# Fitting a minibinder to a DUF3887 surface

This site on a bacterial DUF3887 domain-containing protein poses a mixed chemical problem. Its strands and loops offer backbone groups and polar side chains, which need hydrogen-bond partners once water is displaced. Nearby, aromatic and aliphatic residues call for a close nonpolar fit. A 90-residue minibinder has to satisfy both at once.

Target sequence: MAKKTLILLLLLVSCSESQTVVDEPPQSLNSEEVLNLIFDSYKNFTNNPEKAVDTIWGFAHENNKEITGPKERFSQMLVSEPYDSIIDLREYSYEVTYEDETNVHYEVKVLAKNNNYFIITWVFEKTDCPELKKQCWLTIAVTAPSYFDSGI

Starting binder: QRESKYMKLYYLKDNVVQISGGKAKVIPREEAKKNGNFKGIAPYYSDFEPKSKEELSKMSAEELDKYFKDNGVRPTVLPELEEGQEYLPI

Predicted starting complex, target first:
Amino acid sequence: MAKKTLILLLLLVSCSESQTVVDEPPQSLNSEEVLNLIFDSYKNFTNNPEKAVDTIWGFAHENNKEITGPKERFSQMLVSEPYDSIIDLREYSYEVTYEDETNVHYEVKVLAKNNNYFIITWVFEKTDCPELKKQCWLTIAVTAPSYFDSGI
Amino acid sequence: QRESKYMKLYYLKDNVVQISGGKAKVIPREEAKKNGNFKGIAPYYSDFEPKSKEELSKMSAEELDKYFKDNGVRPTVLPELEEGQEYLPI
Repeated sequence: MAKKTLILLLLLVSCSESQTVVDEPPQSLNSEEVLNLIFDSYKNFTNNPEKAVDTIWGFAHENNKEITGPKERFSQMLVSEPYDSIIDLREYSYEVTYEDETNVHYEVKVLAKNNNYFIITWVFEKTDCPELKKQCWLTIAVTAPSYFDSGI
Repeated sequence: QRESKYMKLYYLKDNVVQISGGKAKVIPREEAKKNGNFKGIAPYYSDFEPKSKEELSKMSAEELDKYFKDNGVRPTVLPELEEGQEYLPI
């Protein structure tokens, strides 16, 4: 029943693939642009795994990198349980479930490669980017997937 | 039906103040670091050290939230986890 709404949301959210050619994400991106860069990288993961890892790693908060790194280990983590559920996802849509000046949560609905549907909440915090002396939206956490038939 | 549930974490110099469901809890920073629920979370710690644990514990969640906001202390905001869920660092 909600499939028509999802289609409309996808049309509104989907950027042309030509916008994904950026090797280094601009540090002035808003959180929606960051989310789309990340999830488009997952969608196209196996087409260019190194670029996908670079993108997802690049938007990870520095404290998370201390836990998940170095980047080579992070790459292996992304293709292992439980993180591998969104590798080569077919479609995604999202809505904001919390927002303030420095925090935003996206509830992301995912159609996985294996045709399972689930929800992930993706959490961003706006923080200092020391390398660029600017503030950036960075990933600080995600929730484990919650499958639709178990969703509330 | 499902209302988005979240918690606010105020990372101070010596304590973390957790506000969830209209209730506040004051957790010593070293204890918070060892808590598995916060493992892999990327907090912003403030140099702000306004009050002792005892003093903070006497304040309501609403008073604390306003107090930190008025003093420029930003919260980290996380979705509340369902039973059995975890935060995953990424």

Each round adds mutations to the baseline, the best design so far. All structures and outcomes here come from computer prediction, not from experiments. Mutated residues always belong to the binder, and the partners they contact belong to the target.

## Round 1: L78→D/Q85→D/L88→F

Binder L78 grazes target H105, V123 and I140, Q85 hydrogen-bonds to the A144 backbone, and L88 nestles among P82, Y83, V142 and A144. What these mutations produce is far weaker predicted binding.

The variant cannot be placed reliably on the target, so contacts offer no explanation. One possibility is that aspartate, charged and a poor strand former, unsettles the binder strand at position 78.

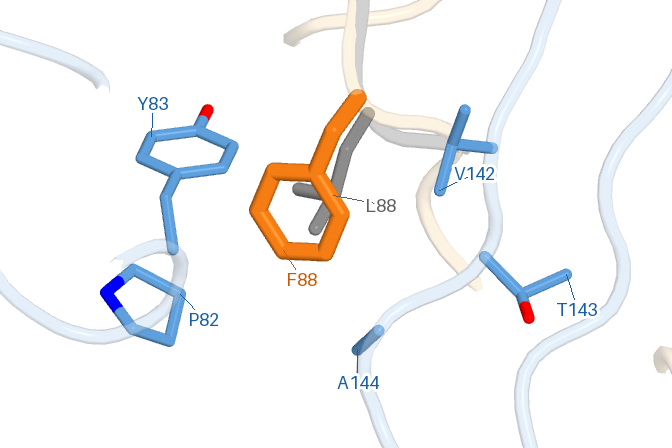
Binder L88→F near target P82, Y83 and V142, with the old side chain gray, the new one orange and target residues blue. Throughout, dashed lines are the polar contacts of just the one model drawn; only those that persist from model to model count as bonds in the text.

## Round 2: A42→P/L78→S/E86→A

Binder strand residue A42 rests against target N63, L78 skims V123, and E86 pairs backbones with A144. As a result of the mutations, predicted affinity decreases sharply.

Again no dependable complex emerges. Proline lacks a backbone NH and may distort its strand, while serine removes nonpolar bulk at 78. Either could contribute.

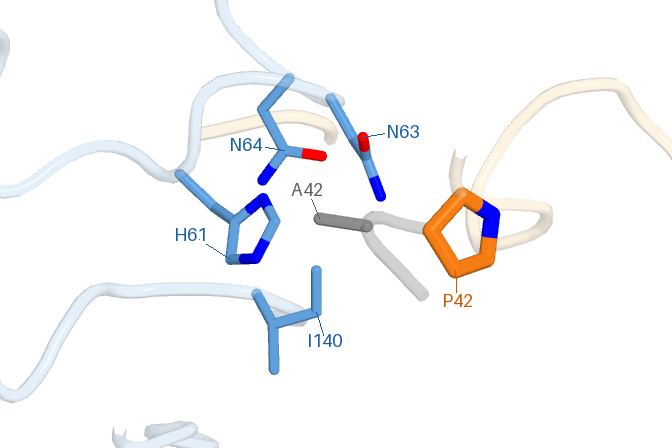
Binder A42→P beside target H61, N63, N64 and I140.

## Round 3: R2→I/R74→L/V77→H

Binder R2 brushes target E107, and R74 contacts T102 and the K126 backbone. V77 lies against Y98 and N103, its backbone hydrogen-bonded to N103 and H105. With these mutations, modelled binding is down against the baseline.

I2 reaches T97, but L74 has no lasting partner and H77 loses the backbone bonds. Poorer anchoring of this stretch probably outweighs the gains.

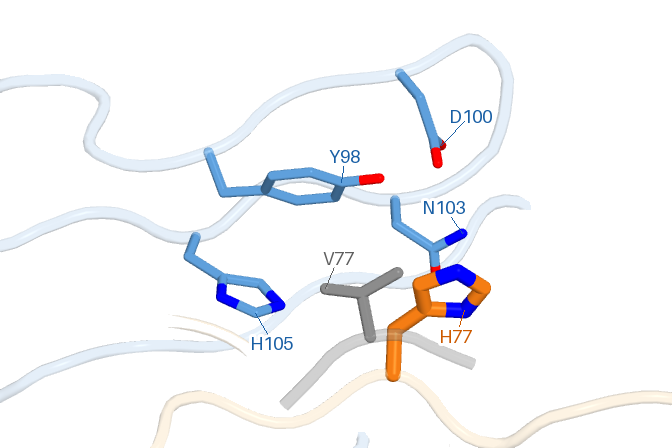
Binder V77→H among target Y98, N103 and H105.

## Round 4: R2→M/Y6→W/P43→I/V77→L

The binder is altered at R2 and P43, which only graze target E107 and N63, and at Y6 and V77, which both lean on Y98. Its predicted grip is loosened.

I43 gains contact with I140 and a backbone bond to N63. However, M2 and W6 hold nothing steadily and L77 sheds the backbone bonds, suggesting that larger side chains fit poorly around Y98.

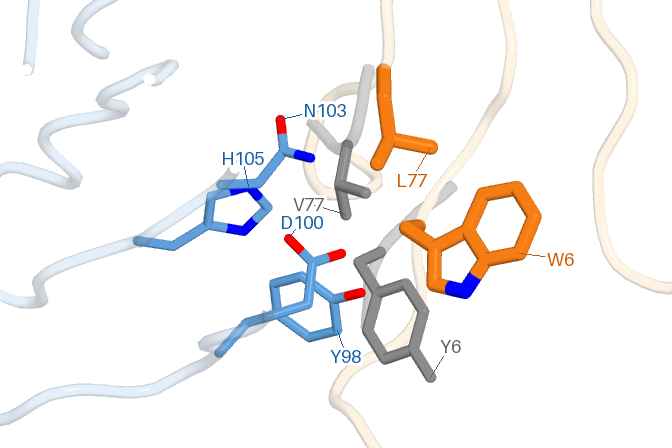
Binder V77→L and Y6→W near target Y98, N103 and H105.

## Round 5: S4→Y/A42→I/L78→D

Binder S4 hydrogen-bonds to the backbone of target T97, A42 meets N63, and L78 skims V123 and I140. The mutations produce much weaker computed binding.

Y4 settles against T97, H105 and T121, while binder P79 loses H105. I42 disengages, and D78 makes only faint contact. Crowding at 42 or charge at 78 may be responsible.

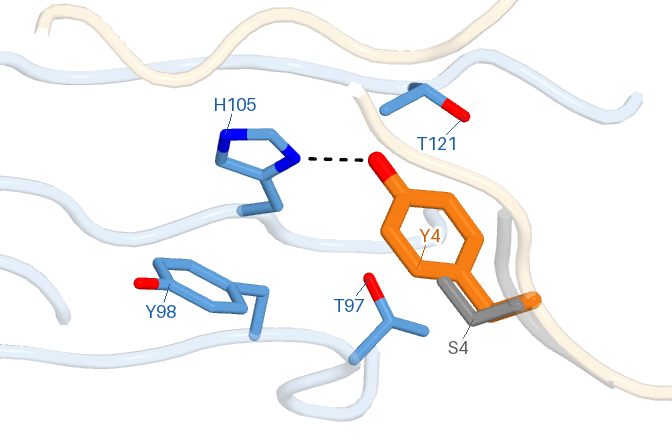
Binder S4→Y with target T97, H105 and T121.

## Round 6: A42→M/P75→S/V77→Q/P89→S

Binder A42 touches target N63, and the P75 and V77 backbones bond to N103. In the tail, P89 rests on T68 and bonds through its backbone to Y83. With these replaced, expected affinity decreases steeply.

Q77 keeps its backbone bonds and adds a hydrogen bond to Y98, but M42, S75 and S89 hardly engage. Several weakened contacts may add up.

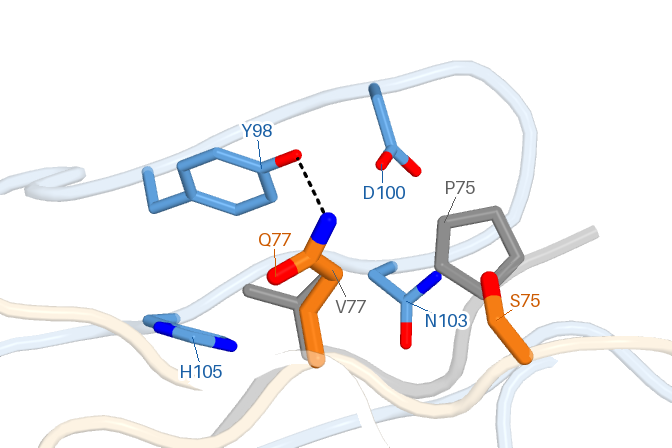
Binder V77→Q and P75→S near target Y98, N103 and H105.

## Round 7: Y6→W/P79→I/P89→V

Binder Y6 contacts target Y98, P79 sits against H105, T121 and V123, and P89 meets T68 and Y83. With these mutations, predicted binding is far below the baseline.

No trustworthy placement results. Removing two prolines may cost useful rigidity, though no contacts are available to support that idea.

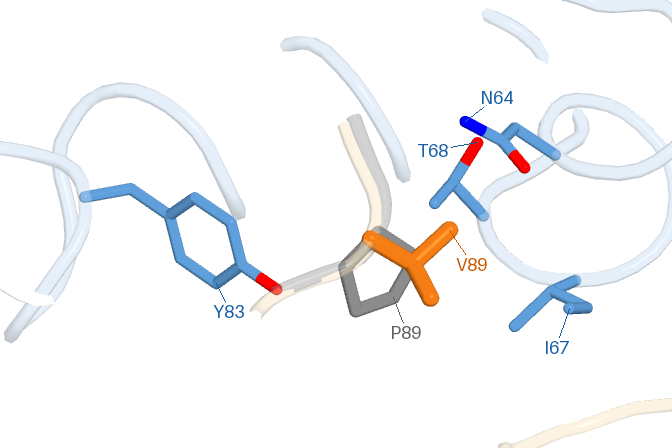
Binder P89→V beside target N64, I67, T68 and Y83.

## Round 8: G40→T/E86→I/Y87→F

The binder is altered in its loops, where G40 grazes target I67, E86 pairs backbones with A144, and Y87 brushes A141 and V142. Its modelled grip stays about as it was, and the starting design remains the baseline.

T40 stays peripheral and F87 lies against A141 and T143. I86 keeps the A144 bond, presumably because that bond needs only the main chain.

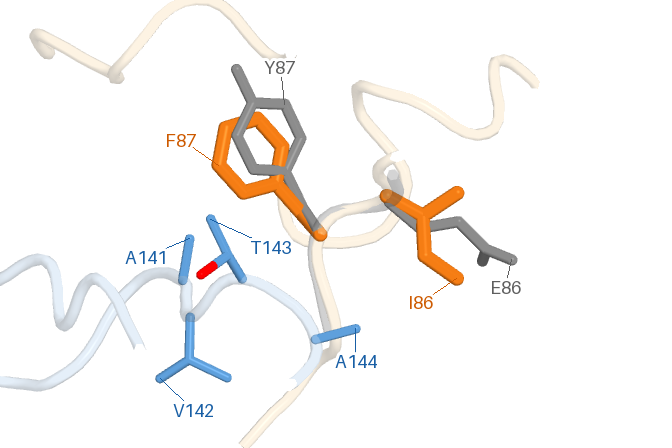
Binder E86→I and Y87→F along target A141 to A144.

## Round 9: S4→Q/G40→S/P89→N

Binder S4 bonds to target T97, G40 skims I67, and P89 engages T68 and Y83. What the mutations produce is essentially unaltered predicted binding, so they are not kept.

Q4 loses its partner, S40 and N89 touch only lightly, and binder I90 slips from target L78 and T139. The lost contacts appear dispensable here.

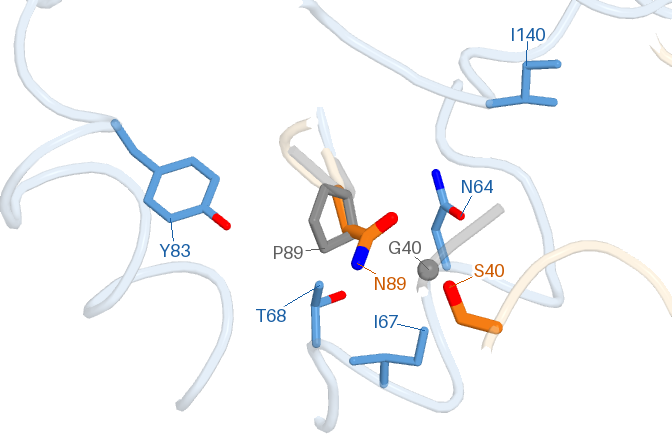
Binder P89→N and G40→S near target I67, T68 and Y83.

## Round 10: I41→Q/T76→N/V77→H/P89→L

Binder I41 grazes target I140 and A141, T76 hydrogen-bonds to E125, V77 holds Y98, N103 and H105, and P89 meets T68 and Y83. As a result of the mutations, computed affinity decreases greatly.

Q41 merely brushes E125, N76 switches to N103, and H77 bonds to Y98 but loses its backbone bond to N103. L89 shifts to N64 and I67, and binder E86 releases A144. Both strand and tail seem displaced.

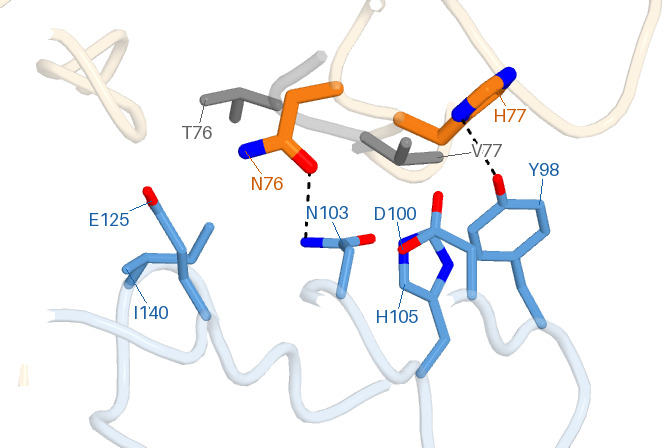
Binder V77→H and T76→N with target Y98, N103, H105 and E125.

## Round 11: N35→D/R74→K/Y87→F

Binder N35 has no regular partner, R74 contacts target T102 and K126, and Y87 brushes A141 and V142. With these mutations, predicted binding is up, and all three enter the baseline.

K74 forms a salt bridge with E101, F87 rests on T143, and D35 stays unengaged. Since Y87→F also appears in the neutral round 8, the charge pair is a plausible cause, though it is not isolated.

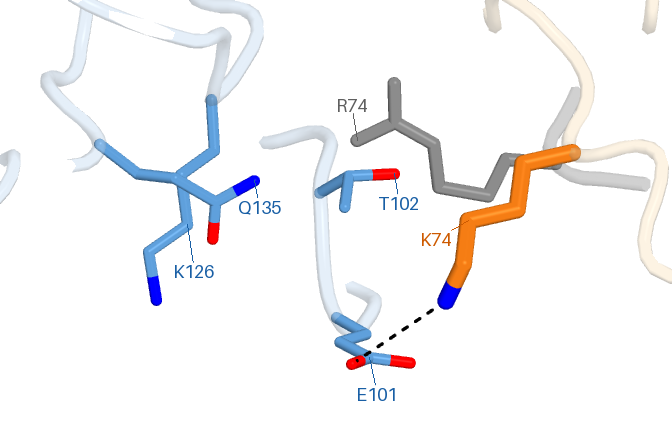
Binder R74→K beside target E101, T102 and K126.

## Round 12: R29→L/I41→V/Y44→N

The binder is altered at R29, an unengaged helix residue, at I41, which grazes target A141, and at Y44, which lies against H61 and hydrogen-bonds to E125. Its expected grip is about the same, and the baseline stands.

L29 stays unengaged, V41 settles onto A141, N44 keeps E125, and binder A42 pairs backbones with I140. Losing the tyrosine ring may offset the gains.

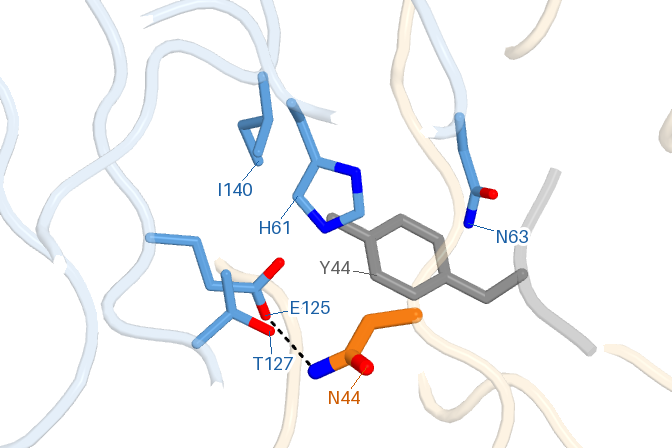
Binder Y44→N near target H61, E125 and T127.

## Round 13: Y44→P/L81→I/E86→D/P89→E

Binder Y44 engages target H61 and E125, L81 skims T143, E86 bonds to A144, and P89 rests on I67 and T68. The mutations produce weaker modelled binding.

I81 changes little, P44 and D86 detach, and E89 retains only its backbone bond to Y83. Binder P43 also loses its bond to N63, suggesting that consecutive prolines distort this strand.

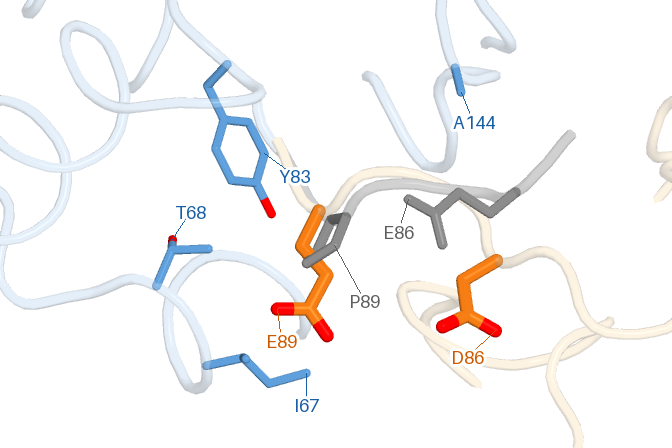
Binder P89→E and E86→D with target I67, T68, Y83 and A144.

## Round 14: V77→I/E83→K/L88→F/P89→F

Binder V77 lies against target Y98 and N103, E83 has no steady partner, L88 meets P82, Y83 and A144, and P89 rests on I67 and T68. As a result of the mutations, predicted affinity decreases.

I77 and F88 preserve their contacts and K83 stays free. F89 moves to N64 and A141, while binder A42 and P43 lose N64 and N63. Its ring may be crowding that strand.

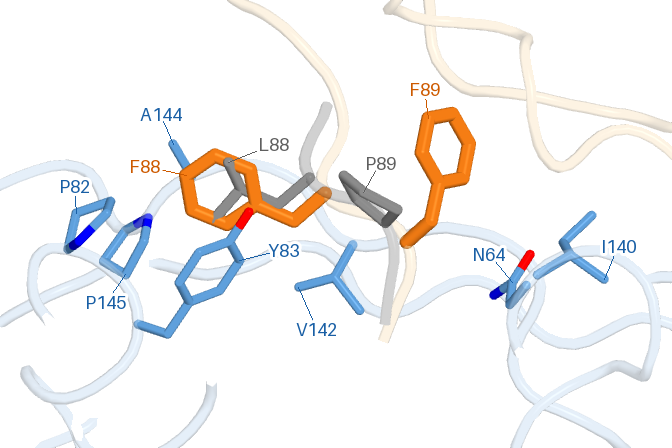
Binder L88→F and P89→F near target N64, P82, Y83 and A144.

## Round 15: I41→V/P43→F/Y44→N/Y45→V

Binder I41 grazes target A141, the P43 backbone bonds to N63, Y44 engages H61 and E125, and Y45 is free. With these mutations, computed binding is up, and this variant becomes the baseline.

V41 meets A141, F43 keeps the N63 bond, and N44 hydrogen-bonds to H61 and T127. Binder A42 gains H61 and pairs backbones with I140. Round 12 shares I41→V/Y44→N without a predicted gain, so the changes at 43 and 45 may help, perhaps by repositioning N44.

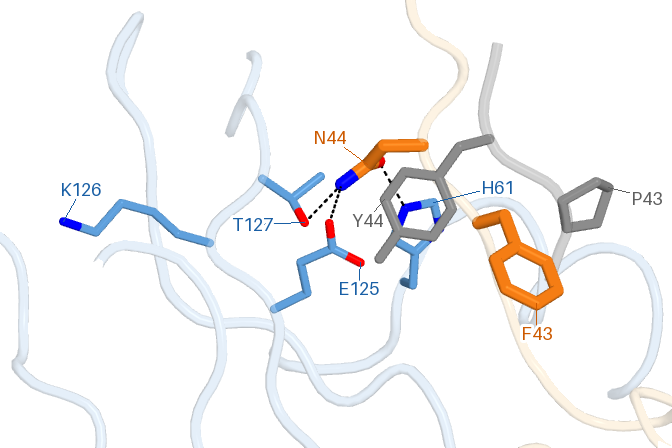
Binder Y44→N and P43→F near target H61, E125 and T127, with the old binder overlaid on the new pose.

## Round 16: G40→T/F43→Q/L88→F/I90→L

The binder is altered where G40 skims target I140, F43 bonds to N63, and L88 meets P82 and Y83. Also replaced is I90, lodged among I56, F74, L78, Y83, W122, T139 and V142. The predicted grip is loosened.

F88 keeps its partners, but L90 retains only Y83, W122 and V142, suggesting that leucine's branching suits this pocket less well. T40 and Q43 touch lightly and binder A42 loses its I140 bond, which may also matter.

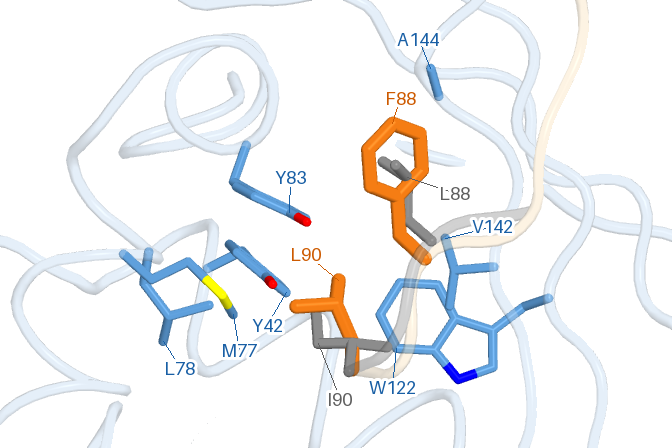
Binder I90→L and L88→F among target L78, Y83, W122 and V142.

## Round 17: F43→N/V77→K/E86→S

Binder F43 and E86 bond through their backbones to target N63 and A144, while V77 fits against Y98, N103 and H105. What the mutations produce is weaker expected binding.

N43 and S86 keep their bonds. K77 gains a salt bridge to D100, but binder K74 loses its bridge to E101, and positions 75 and 77 lose their backbone bonds to N103. The new charge pair may pull the strand out of line.

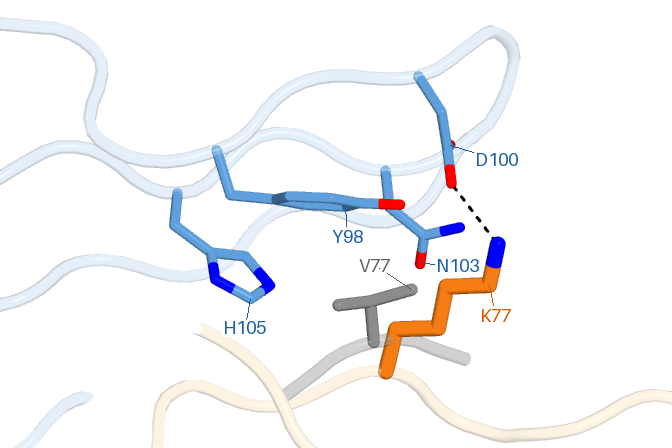
Binder V77→K with target Y98, D100, N103 and H105.

## Round 18: Y6→W/V41→M/A42→N/F87→Y

Binder Y6 contacts target Y98, V41 and F87 rest on A141, and A42 sits among H61, N64 and I140. As a result of the mutations, modelled affinity decreases sharply.

W6 keeps Y98, but M41 and Y87 scarcely engage. N42 moves to N63 and loses the I140 pairing, while binder F43 and N44 lose their bonds to N63 and H61. Larger side chains probably unseat this segment.

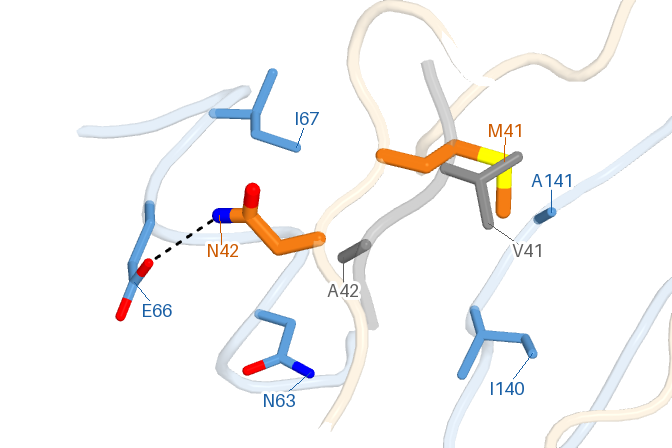
Binder A42→N and V41→M near target N63, I140 and A141, with the old binder overlaid on the new pose.

## What the predictions favor

The best design comes from round 15 and carries N35→D/I41→V/P43→F/Y44→N/Y45→V/R74→K/Y87→F. It is predicted to bind far better than the start, with a confidently modelled interface.

Final binder: QRESKYMKLYYLKDNVVQISGGKAKVIPREEAKKDGNFKGVAFNVSDFEPKSKEELSKMSAEELDKYFKDNGVKPTVLPELEEGQEFLPI

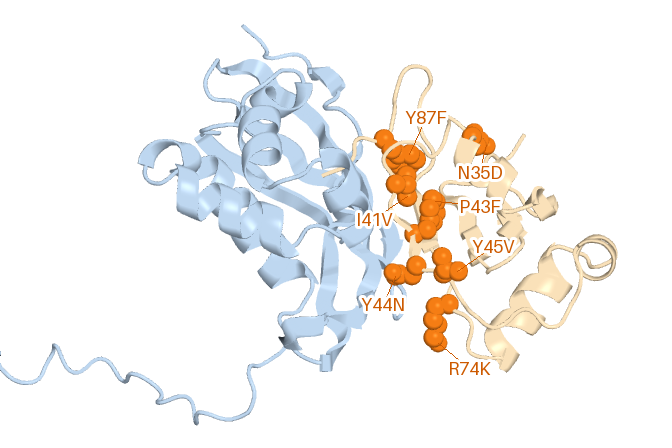
The final complex, with the target pale blue, the binder pale orange and side chains that differ from the start as orange spheres.

Because mutations come in groups, preferences at single positions are inferences. Along binder 74–79, the predictions favor lysine at 74 facing target E101, threonine at 76 for E125, a compact valine at 77 with its backbone bonded to N103 and H105, leucine at 78 and proline at 79.

At binder 41–44, they favor valine against target A141, a small alanine that lets the backbone reach I140, phenylalanine with its backbone bond to N63, and asparagine bonded to H61 and T127. In the tail, they favor nonpolar side chains: F87 over target A141 and T143, L88 against P82 and Y83, and I90 in the pocket around F74 and W122.

Every variant that replaces binder A42 or puts a polar residue at 78 fares far worse in the predictions. Every one that replaces V77, or enlarges Y6 or L88, also loses ground. Avoid those changes, and be wary of any new side-chain contact that comes at the expense of the strands' backbone hydrogen bonds.